Client: My target is a DUF2442 domain-containing protein from Leptolyngbyaceae, possibly just one domain of it.

Target sequence: MLRNKAINAHYDRERKALVVDFADGSAGIWPVRLLEMVRYDGNAWVPVEATEAQLEAVELGGEHIYWDELGQDFRISDLKAGIYGREPWMAKIQQQMAIAS

Starting minibinder, 93 residues: SEKNKKRIKRIINRLINKSYFIIPEVEDPEKLSELIEILKEILSEPVISAKSVREAFDKIIELGLEELLEEVDDAKEELKEIGFDVDKDELEQ

Predicted complex (target, then binder):
């Protein structure tokens, strides 16, 4: 268990990124495009369309961050480990990152 | 309180999301569907009771949904931190 606790979370509109501040003064920064935002509608996983205002409403809760209106949550330890979604999503973004490099 | 209700709903929604995520991994996805409906019903309660939440967590064990046991432990700990102890009678909270 990490002793360096998250103390704040916000959305950086210019970077289009989730920012999590930690007690030791460090920060984690994750572009939102890396995060799997989908909702299961009873039949299929469908993308969650988010406005900037909805993304700005992010809140820290214990070891997670939440976008309540979007129905999305992410465990901070997963984000630190580079886990942003399920395995098919991870394969997709790794391919996209390899193309952009 | 309304702040506590929001925080409880957030945790229940997290469990619903995880339940949806593991559907391809479980042997009997109909058991997950049953659980998801129970969790959604809890979200619709005017006052979310510790008994309702405890029964949902106990149902995970009863249905043999081992992939969710760690999520249940996490949820119980987070709920306890906000003063919502699912293992106590409501009069004790």
């Amino acid at each position: 268990m990490l002793r360096n606790k998250a103390i704040n979370a916000h959305y950086d509109r210019e970077r289009k990124a989730l920012v999590v501040d930690f007690a030791d003064g460090s920060a984690g920064i994750w572009p939102v495009r890396l995060l799997e935002m989908v909702r299961y509608d009873g039949n299929a996983w469908v993308p969650v369309e988010a406005t900037e205002a909805q993304l700005e409403a992010v809140e820290l809760g214990g070891e997670h961050i939440y976008w309540d209106e979007l129905g999305q949550d992410f465990r901070i330890s997963d984000l630190k480990a580079g886990i942003y979604g399920r395995e098919p999503w991870m394969a997709k973004i790794q391919q996209q990152m390899a193309i952009a490099s | 309180s309304e702040k506590n209700k929001k925080r409880i709903k957030r945790i229940i929604n997290r469990l619903i999301n995880k339940s949806y995520f593991i559907i391809p991994e479980v042997e009997d996805p109909e058991k997950l569907s049953e659980l998801i409906e129970i969790l959604k019903e809890i979200l619709s309660e005017p006052v979310i009771s510790a008994k309702s939440v405890r029964e949902a967590f106990d149902k995970i064990i009863e249905l043999g949904l081992e992939e969710l046991l760690e999520e249940v432990d996490d949820a119980k700990e987070e709920l306890k931190e906000i003063g919502f102890d699912v293992d106590k009678d409501e009069l004790e909270q």

What is the site like?

Consultant: It is mostly a strand surface, with the target's acidic E59, D68 and D73 around H64 and Y66, flanked by aromatic Y40 and W45 and basic R75 and R86. Binder helix 1 offers K6, R10, R14 and N17 to the acidic region and Y20 and F21 to the flanking aromatics. On helix 4, E71 and D74 pair with target R75, and E78 hydrogen-bonds to target Y66. All structures and binding outcomes here are computed, not measured.

Client: The first step is K6M+R10K. Both original residues form salt bridges with target E59 and D68, and R10 also lies against Y66.

Consultant: Predicted affinity decreases, and no reliable pose emerges. Methionine removes a charge and lysine offers fewer hydrogen bonds than arginine, so either could weaken the pairing. The starting design remains the template, the best so far, on which each step builds.

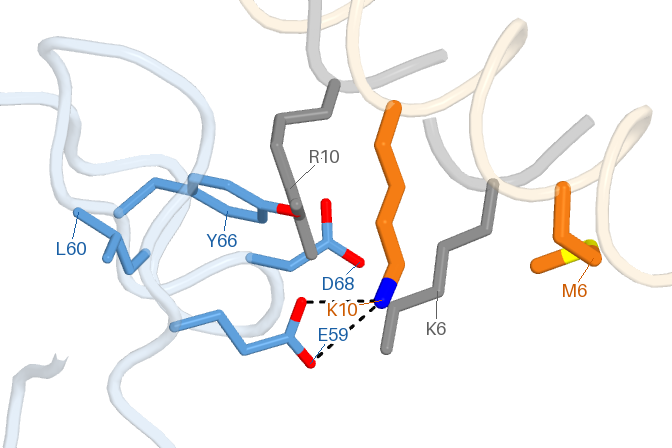
K6M+R10K near target E59, L60, Y66 and D68, with old side chains gray, new ones orange and target residues blue. These views use one predicted model apiece and draw its polar contacts as dashes; the text goes by what most predictions agree on, which may be fewer bonds.

Client: What about R10I+N13K+F21E? R10 has those same partners, N13 has no stable one, and F21 rests against target V38, W45 and R86.

Consultant: Predicted affinity increases, making this the template. I10 packs against target Y66 and D68, K13 takes up a salt bridge to D68, and E21 keeps only R86. Binder R14 gains a bridge to target D73, although hydrogen bonds from R14, N17 and E78 disappear. Nonpolar packing with a charge one turn along may suit this patch, but no mutation can be credited alone.

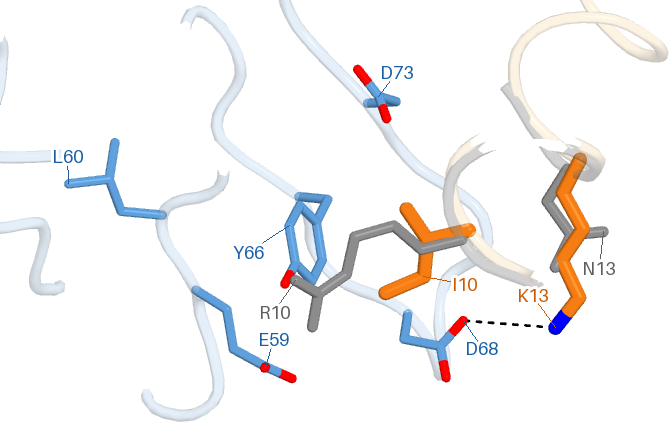
R10I+N13K beside target E59, L60, Y66, D68 and D73.

Client: In R7W+N17D, the old R7 grazes target G61, G62 and Y66, while N17 brushes W45 and G71.

Consultant: Predicted affinity decreases sharply, with no dependable pose. Such light contacts hardly explain it. Tryptophan may be too bulky, or the aspartate may repel target D73.

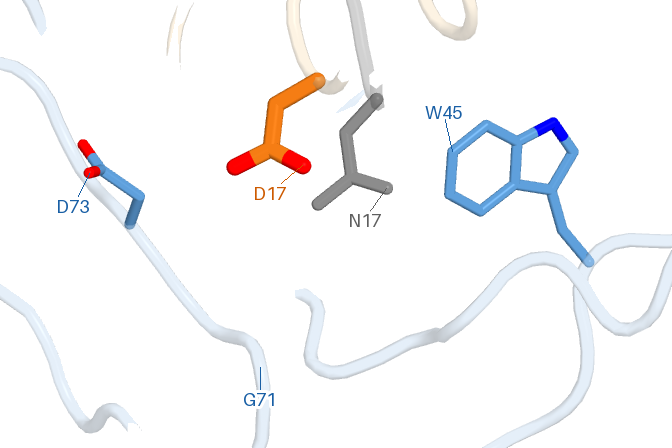
N17D laid onto the template's pose, near target W45, G71 and D73.

Client: And I10M+R14Q? I10 sits against target Y66 and D68. R14 hydrogen-bonds to target H64 and forms a salt bridge with D73.

Consultant: There is a large decrease in predicted affinity, and the binder's placement becomes uncertain. Glutamine cannot make that salt bridge, and flexible methionine may fit less snugly than branched isoleucine.

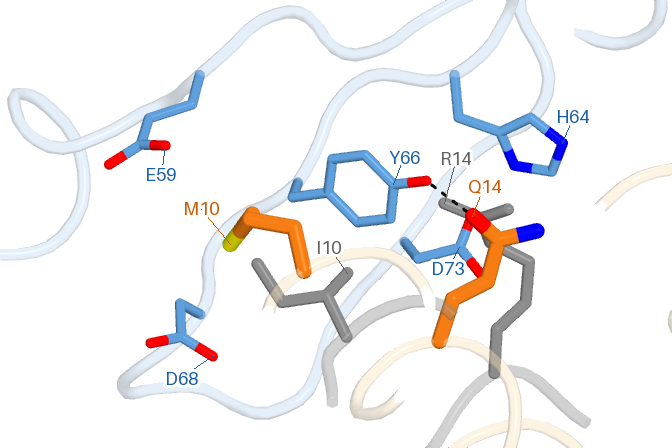
I10M+R14Q with target E59, H64, Y66, D68 and D73.

Client: R14S+E81T changes the same arginine, along with a helix 4 glutamate that skims target G62.

Consultant: Predicted affinity decreases. S14 hydrogen-bonds to target D73 but loses H64, and T81 has no lasting contact. Binder R7 gains target E59 and the L60 backbone, and E21 meets target W45, but these apparently fail to make up for the losses.

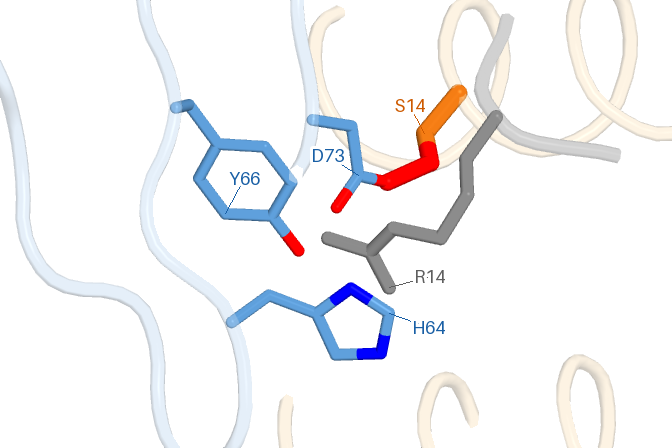
R14S beside target H64, Y66 and D73.

Client: How does K6M+I10P fare? K6 pairs with target E59 and touches D68, next to I10 on Y66 and D68.

Consultant: It brings a steep decrease in predicted affinity and no trustworthy pose. Proline probably distorts helix 1 where it meets the target, while methionine gives up the salt bridge.

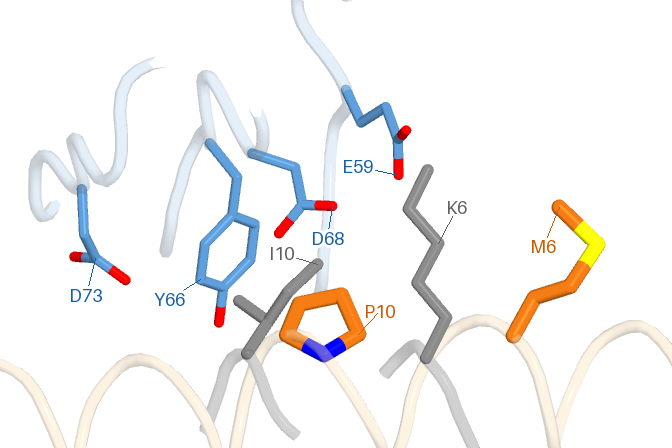
K6M+I10P near target E59, Y66, D68 and D73.

Client: Take R14H+E78Y. R14 spans target H64 and D73, and E78 lies against G61 and G62.

Consultant: Predicted affinity decreases greatly, leaving the pose unresolved. Histidine is shorter than arginine and mostly neutral, so it is probably a poorer partner for target D73. Tyrosine may also crowd the backbone at the glycines.

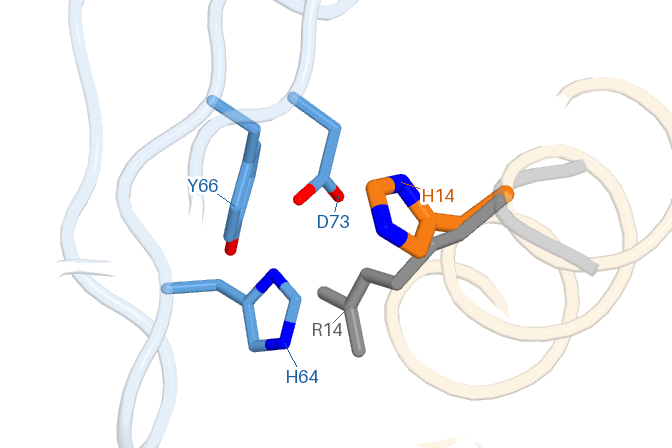
R14H laid onto the template's pose, with target H64, Y66 and D73.

Client: What of S44A+E70R? S44, in helix 2, has no regular target contact, and E70, in helix 4, only just reaches target R75.

Consultant: Predicted affinity increases, and both mutations enter the template. R70 forms a salt bridge with target D78 and lies against R75 despite their like charges. Binder E71 and D74 gain contacts with target H64. Helix 4 may sit better, though alanine could also help by stabilizing helix 2.

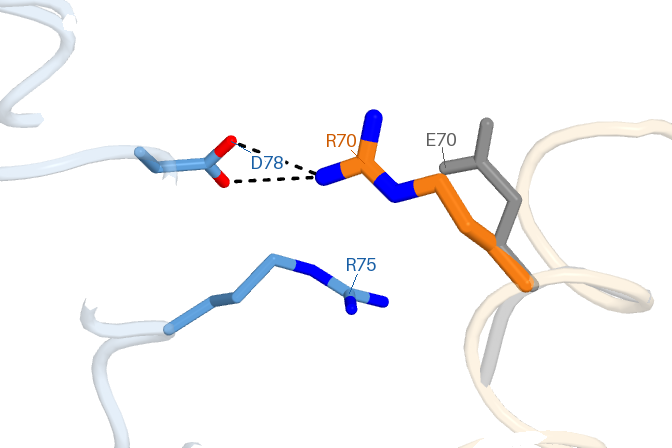
E70R beside target R75 and D78.

Client: R14T+E21Y replaces the arginine on target H64 and D73 and the glutamate on target R86.

Consultant: The result is a large decrease in predicted affinity. T14 still touches both partners and hydrogen-bonds to D73, while Y21 hydrogen-bonds to target E36 and the R86 backbone. Losing the salt bridge, along with the bond from binder D74 to target H64, may outweigh those additions.

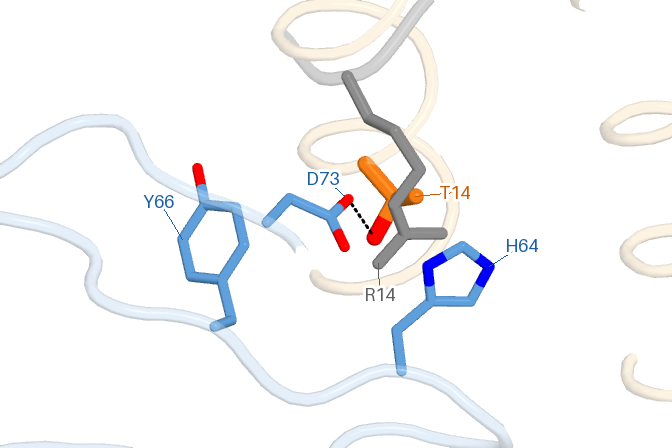
R14T with target H64, Y66 and D73.

Client: And K13D+E78N, where K13 pairs with target D68 and E78 rests on G61?

Consultant: Predicted affinity decreases sharply, and no pose is convincing. Aspartate would put a negative charge beside target D68, plausibly turning attraction into repulsion. The shorter, neutral N78 may add to the cost.

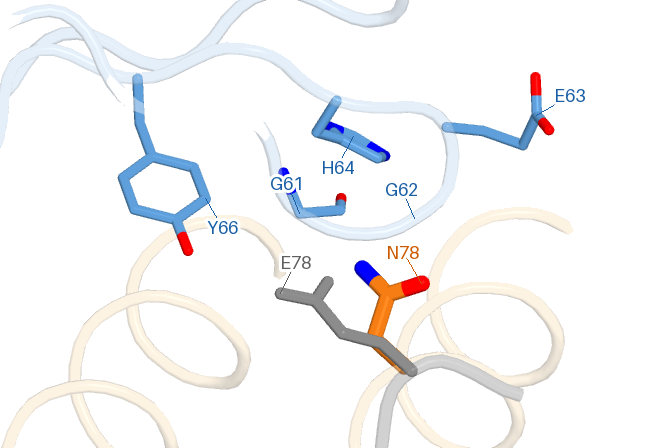
E78N laid onto the template's pose, near target G61, G62, E63, H64 and Y66.

Client: E78F+E81H stays within helix 4. E78 touches target G61, and in this template E81 forms a salt bridge with target K5.

Consultant: Predicted affinity decreases by a wide margin, without a settled pose. Histidine cannot supply a negative charge for target K5, and phenylalanine may fit poorly against the backbone at G61.

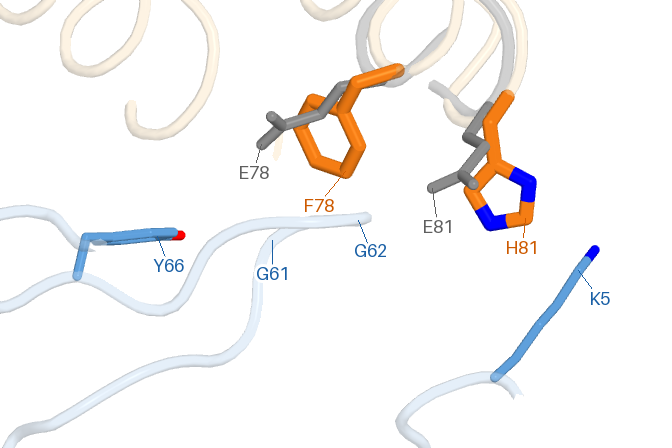
E78F+E81H beside target K5, G61, G62 and Y66.

Client: What happens with R7V+D74K? R7 lightly touches target G61, G62 and Y66. D74 hydrogen-bonds to target H64 and pairs with R75.

Consultant: A large decrease in predicted affinity follows, and the binder cannot be placed reliably. Lysine probably repels target R75, and valine, a poor helix former, may unsettle helix 1.

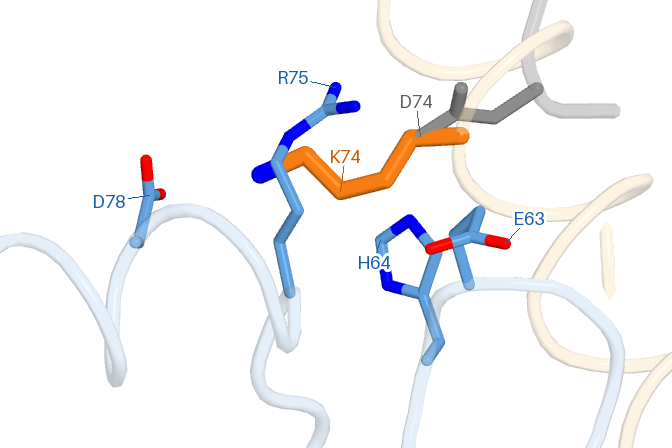
D74K laid onto the template's pose, with target E63, H64, R75 and D78.

Client: Consider I10M+R14M+D74N. I10 contacts target Y66 and D68, R14 holds H64 and D73, and D74 holds H64 and R75.

Consultant: Predicted affinity decreases. M10 lies across target E59, Y66 and D68, M14 still covers H64 and D73, and N74 merely brushes R75. Binder N17 and E78 gain hydrogen bonds, but these and the packing seem not to replace the lost salt bridges.

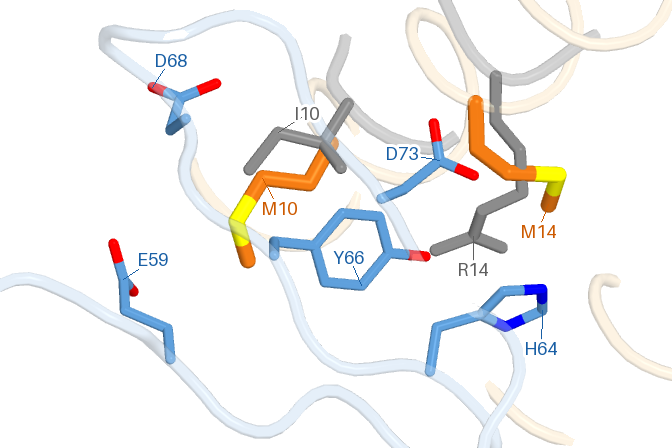
I10M+R14M near target E59, H64, Y66, D68 and D73.

Client: I10R+Y20E changes the isoleucine on target Y66 and D68 and the tyrosine against target Y40 and W45.

Consultant: Predicted affinity decreases steeply. R10 regains its bridges to target E59 and D68, but binder K13 and R14 lose theirs. E20 still touches Y40 and W45, though a carboxylate is probably a poor substitute for a ring against aromatics.

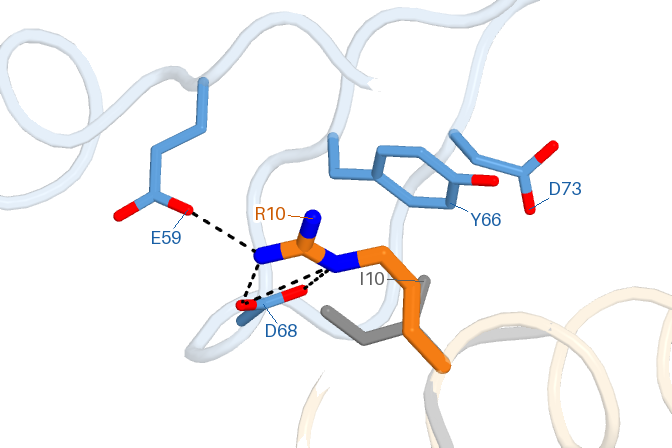
I10R with target E59, Y66, D68 and D73.

Client: How about E21R+D74F+E78D? E21 touches target R86, D74 engages H64 and R75, and E78 meets G61.

Consultant: Predicted affinity decreases greatly, with no clear pose to inspect. R21 could repel target R86, phenylalanine cannot form the bridge to R75, and aspartate may fall short of G61. Their shares cannot be separated.

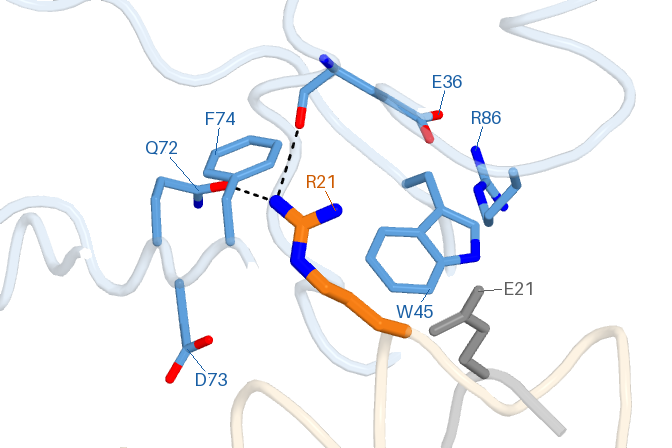
E21R near target E36, W45, Q72, D73, F74 and R86.

Client: In E25K+E71L, E25 on helix 1 has no consistent partner, while E71 hydrogen-bonds to target H64 and pairs with R75.

Consultant: Predicted affinity increases, so this becomes the template. K25 makes no stable contact, and L71 only grazes H64 and R75, so the contacts don't explain the gain. Leucine may stabilize helix 4, or a less negative binder may suit this acidic site.

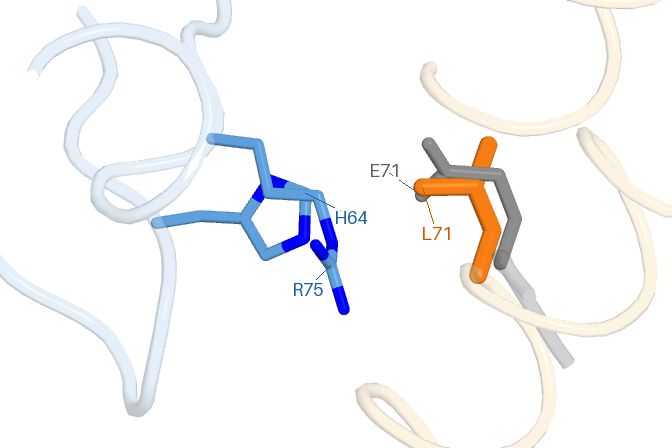
E71L beside target H64 and R75.

Client: Then R14P+L71R? R14 grips target H64 and D73, and L71 sits loosely by H64 and R75.

Consultant: That gives a large decrease in predicted affinity and no credible pose. Proline removes the salt bridge and probably disrupts helix 1, while R71 may be repelled by target R75.

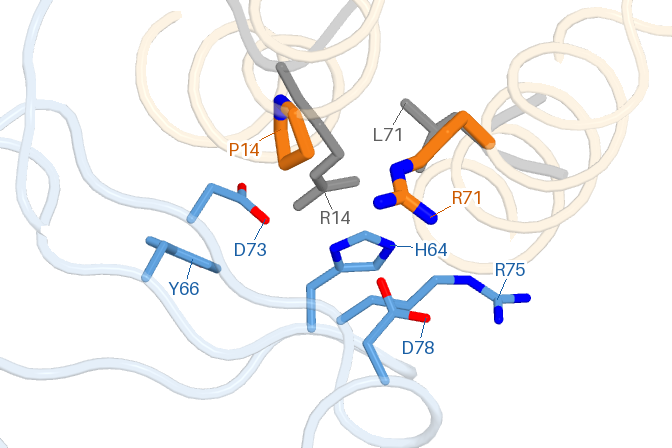
R14P+L71R laid onto the template's pose, with target H64, Y66, D73, R75 and D78.

Client: I10R+R54K alters the residue on target Y66 and D68, plus a helix 3 arginine with no steady partner.

Consultant: Predicted affinity decreases. K54 also finds no partner, which points toward position 10. R10 bridges to target E59 and D68, and binder K6 also pairs with D68, but K13 loses that bridge and Y20 loses target W45. The basic side chains may be competing for one acid.

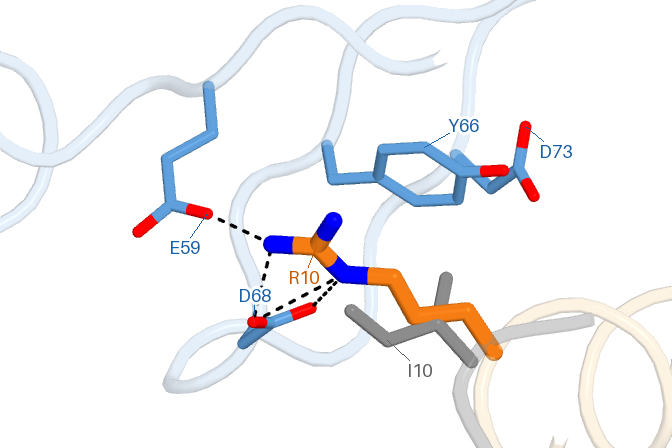
I10R beside target E59, Y66, D68 and D73.

Client: And I10R+R70E+L71E? I10 lies on target Y66 and D68, R70 now touches only R75, and L71 skims H64 and R75.

Consultant: Predicted affinity decreases here too. R10 pairs with target E59 and D68, E70 pairs with R75, and E71 hydrogen-bonds to H64. Meanwhile, binder K13 and R14 lose their bridges, and D74 loses its hydrogen bond to target H64. The restored contacts seem to displace more useful ones.

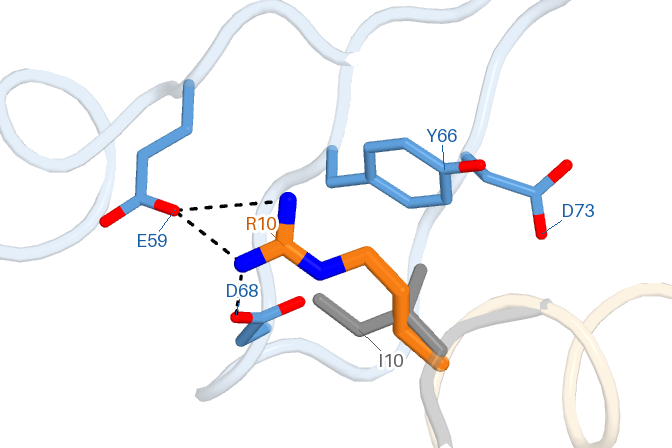
I10R near target E59, Y66, D68 and D73.

Client: Which design comes out best overall?

Consultant: The one carrying R10I+N13K+F21E, S44A+E70R and E25K+E71L. Its predicted affinity is far higher than the starting design's, and its interface is modelled with confidence.

Final sequence: SEKNKKRIKIIIKRLINKSYEIIPKVEDPEKLSELIEILKEILAEPVISAKSVREAFDKIIELGLEELLRLVDDAKEELKEIGFDVDKDELEQ

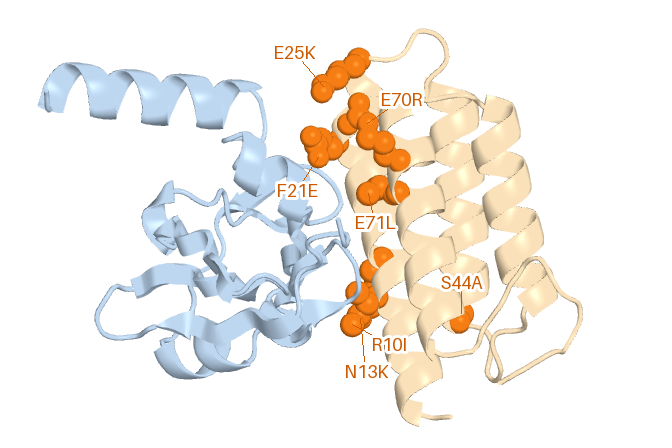
The final complex, with the target pale blue, the binder pale orange and side chains that differ from the start as orange spheres.

Client: So what does this target want from a binder?

Consultant: On helix 1, the predictions favor basic side chains matched to separate target acids: K6 with E59, K13 with D68, and R14 with D73 as well as H64. They favor nonpolar I10 against target Y66, aromatic Y20 against Y40 and W45, and E21 beside R86. On helix 4, they favor acids: D74 for target H64 and R75, E78 by G61, and E81 for K5. Binder positions 70 and 71 need not be acidic, and accept arginine and leucine.

The predictions argue against proline in helix 1, charge reversal at binder positions 13 or 74, and arginine at 10 alongside K13. Every step replacing R14, D74 or E78 also lowers predicted affinity. Because the mutations come in groups, these preferences for single positions remain inferences.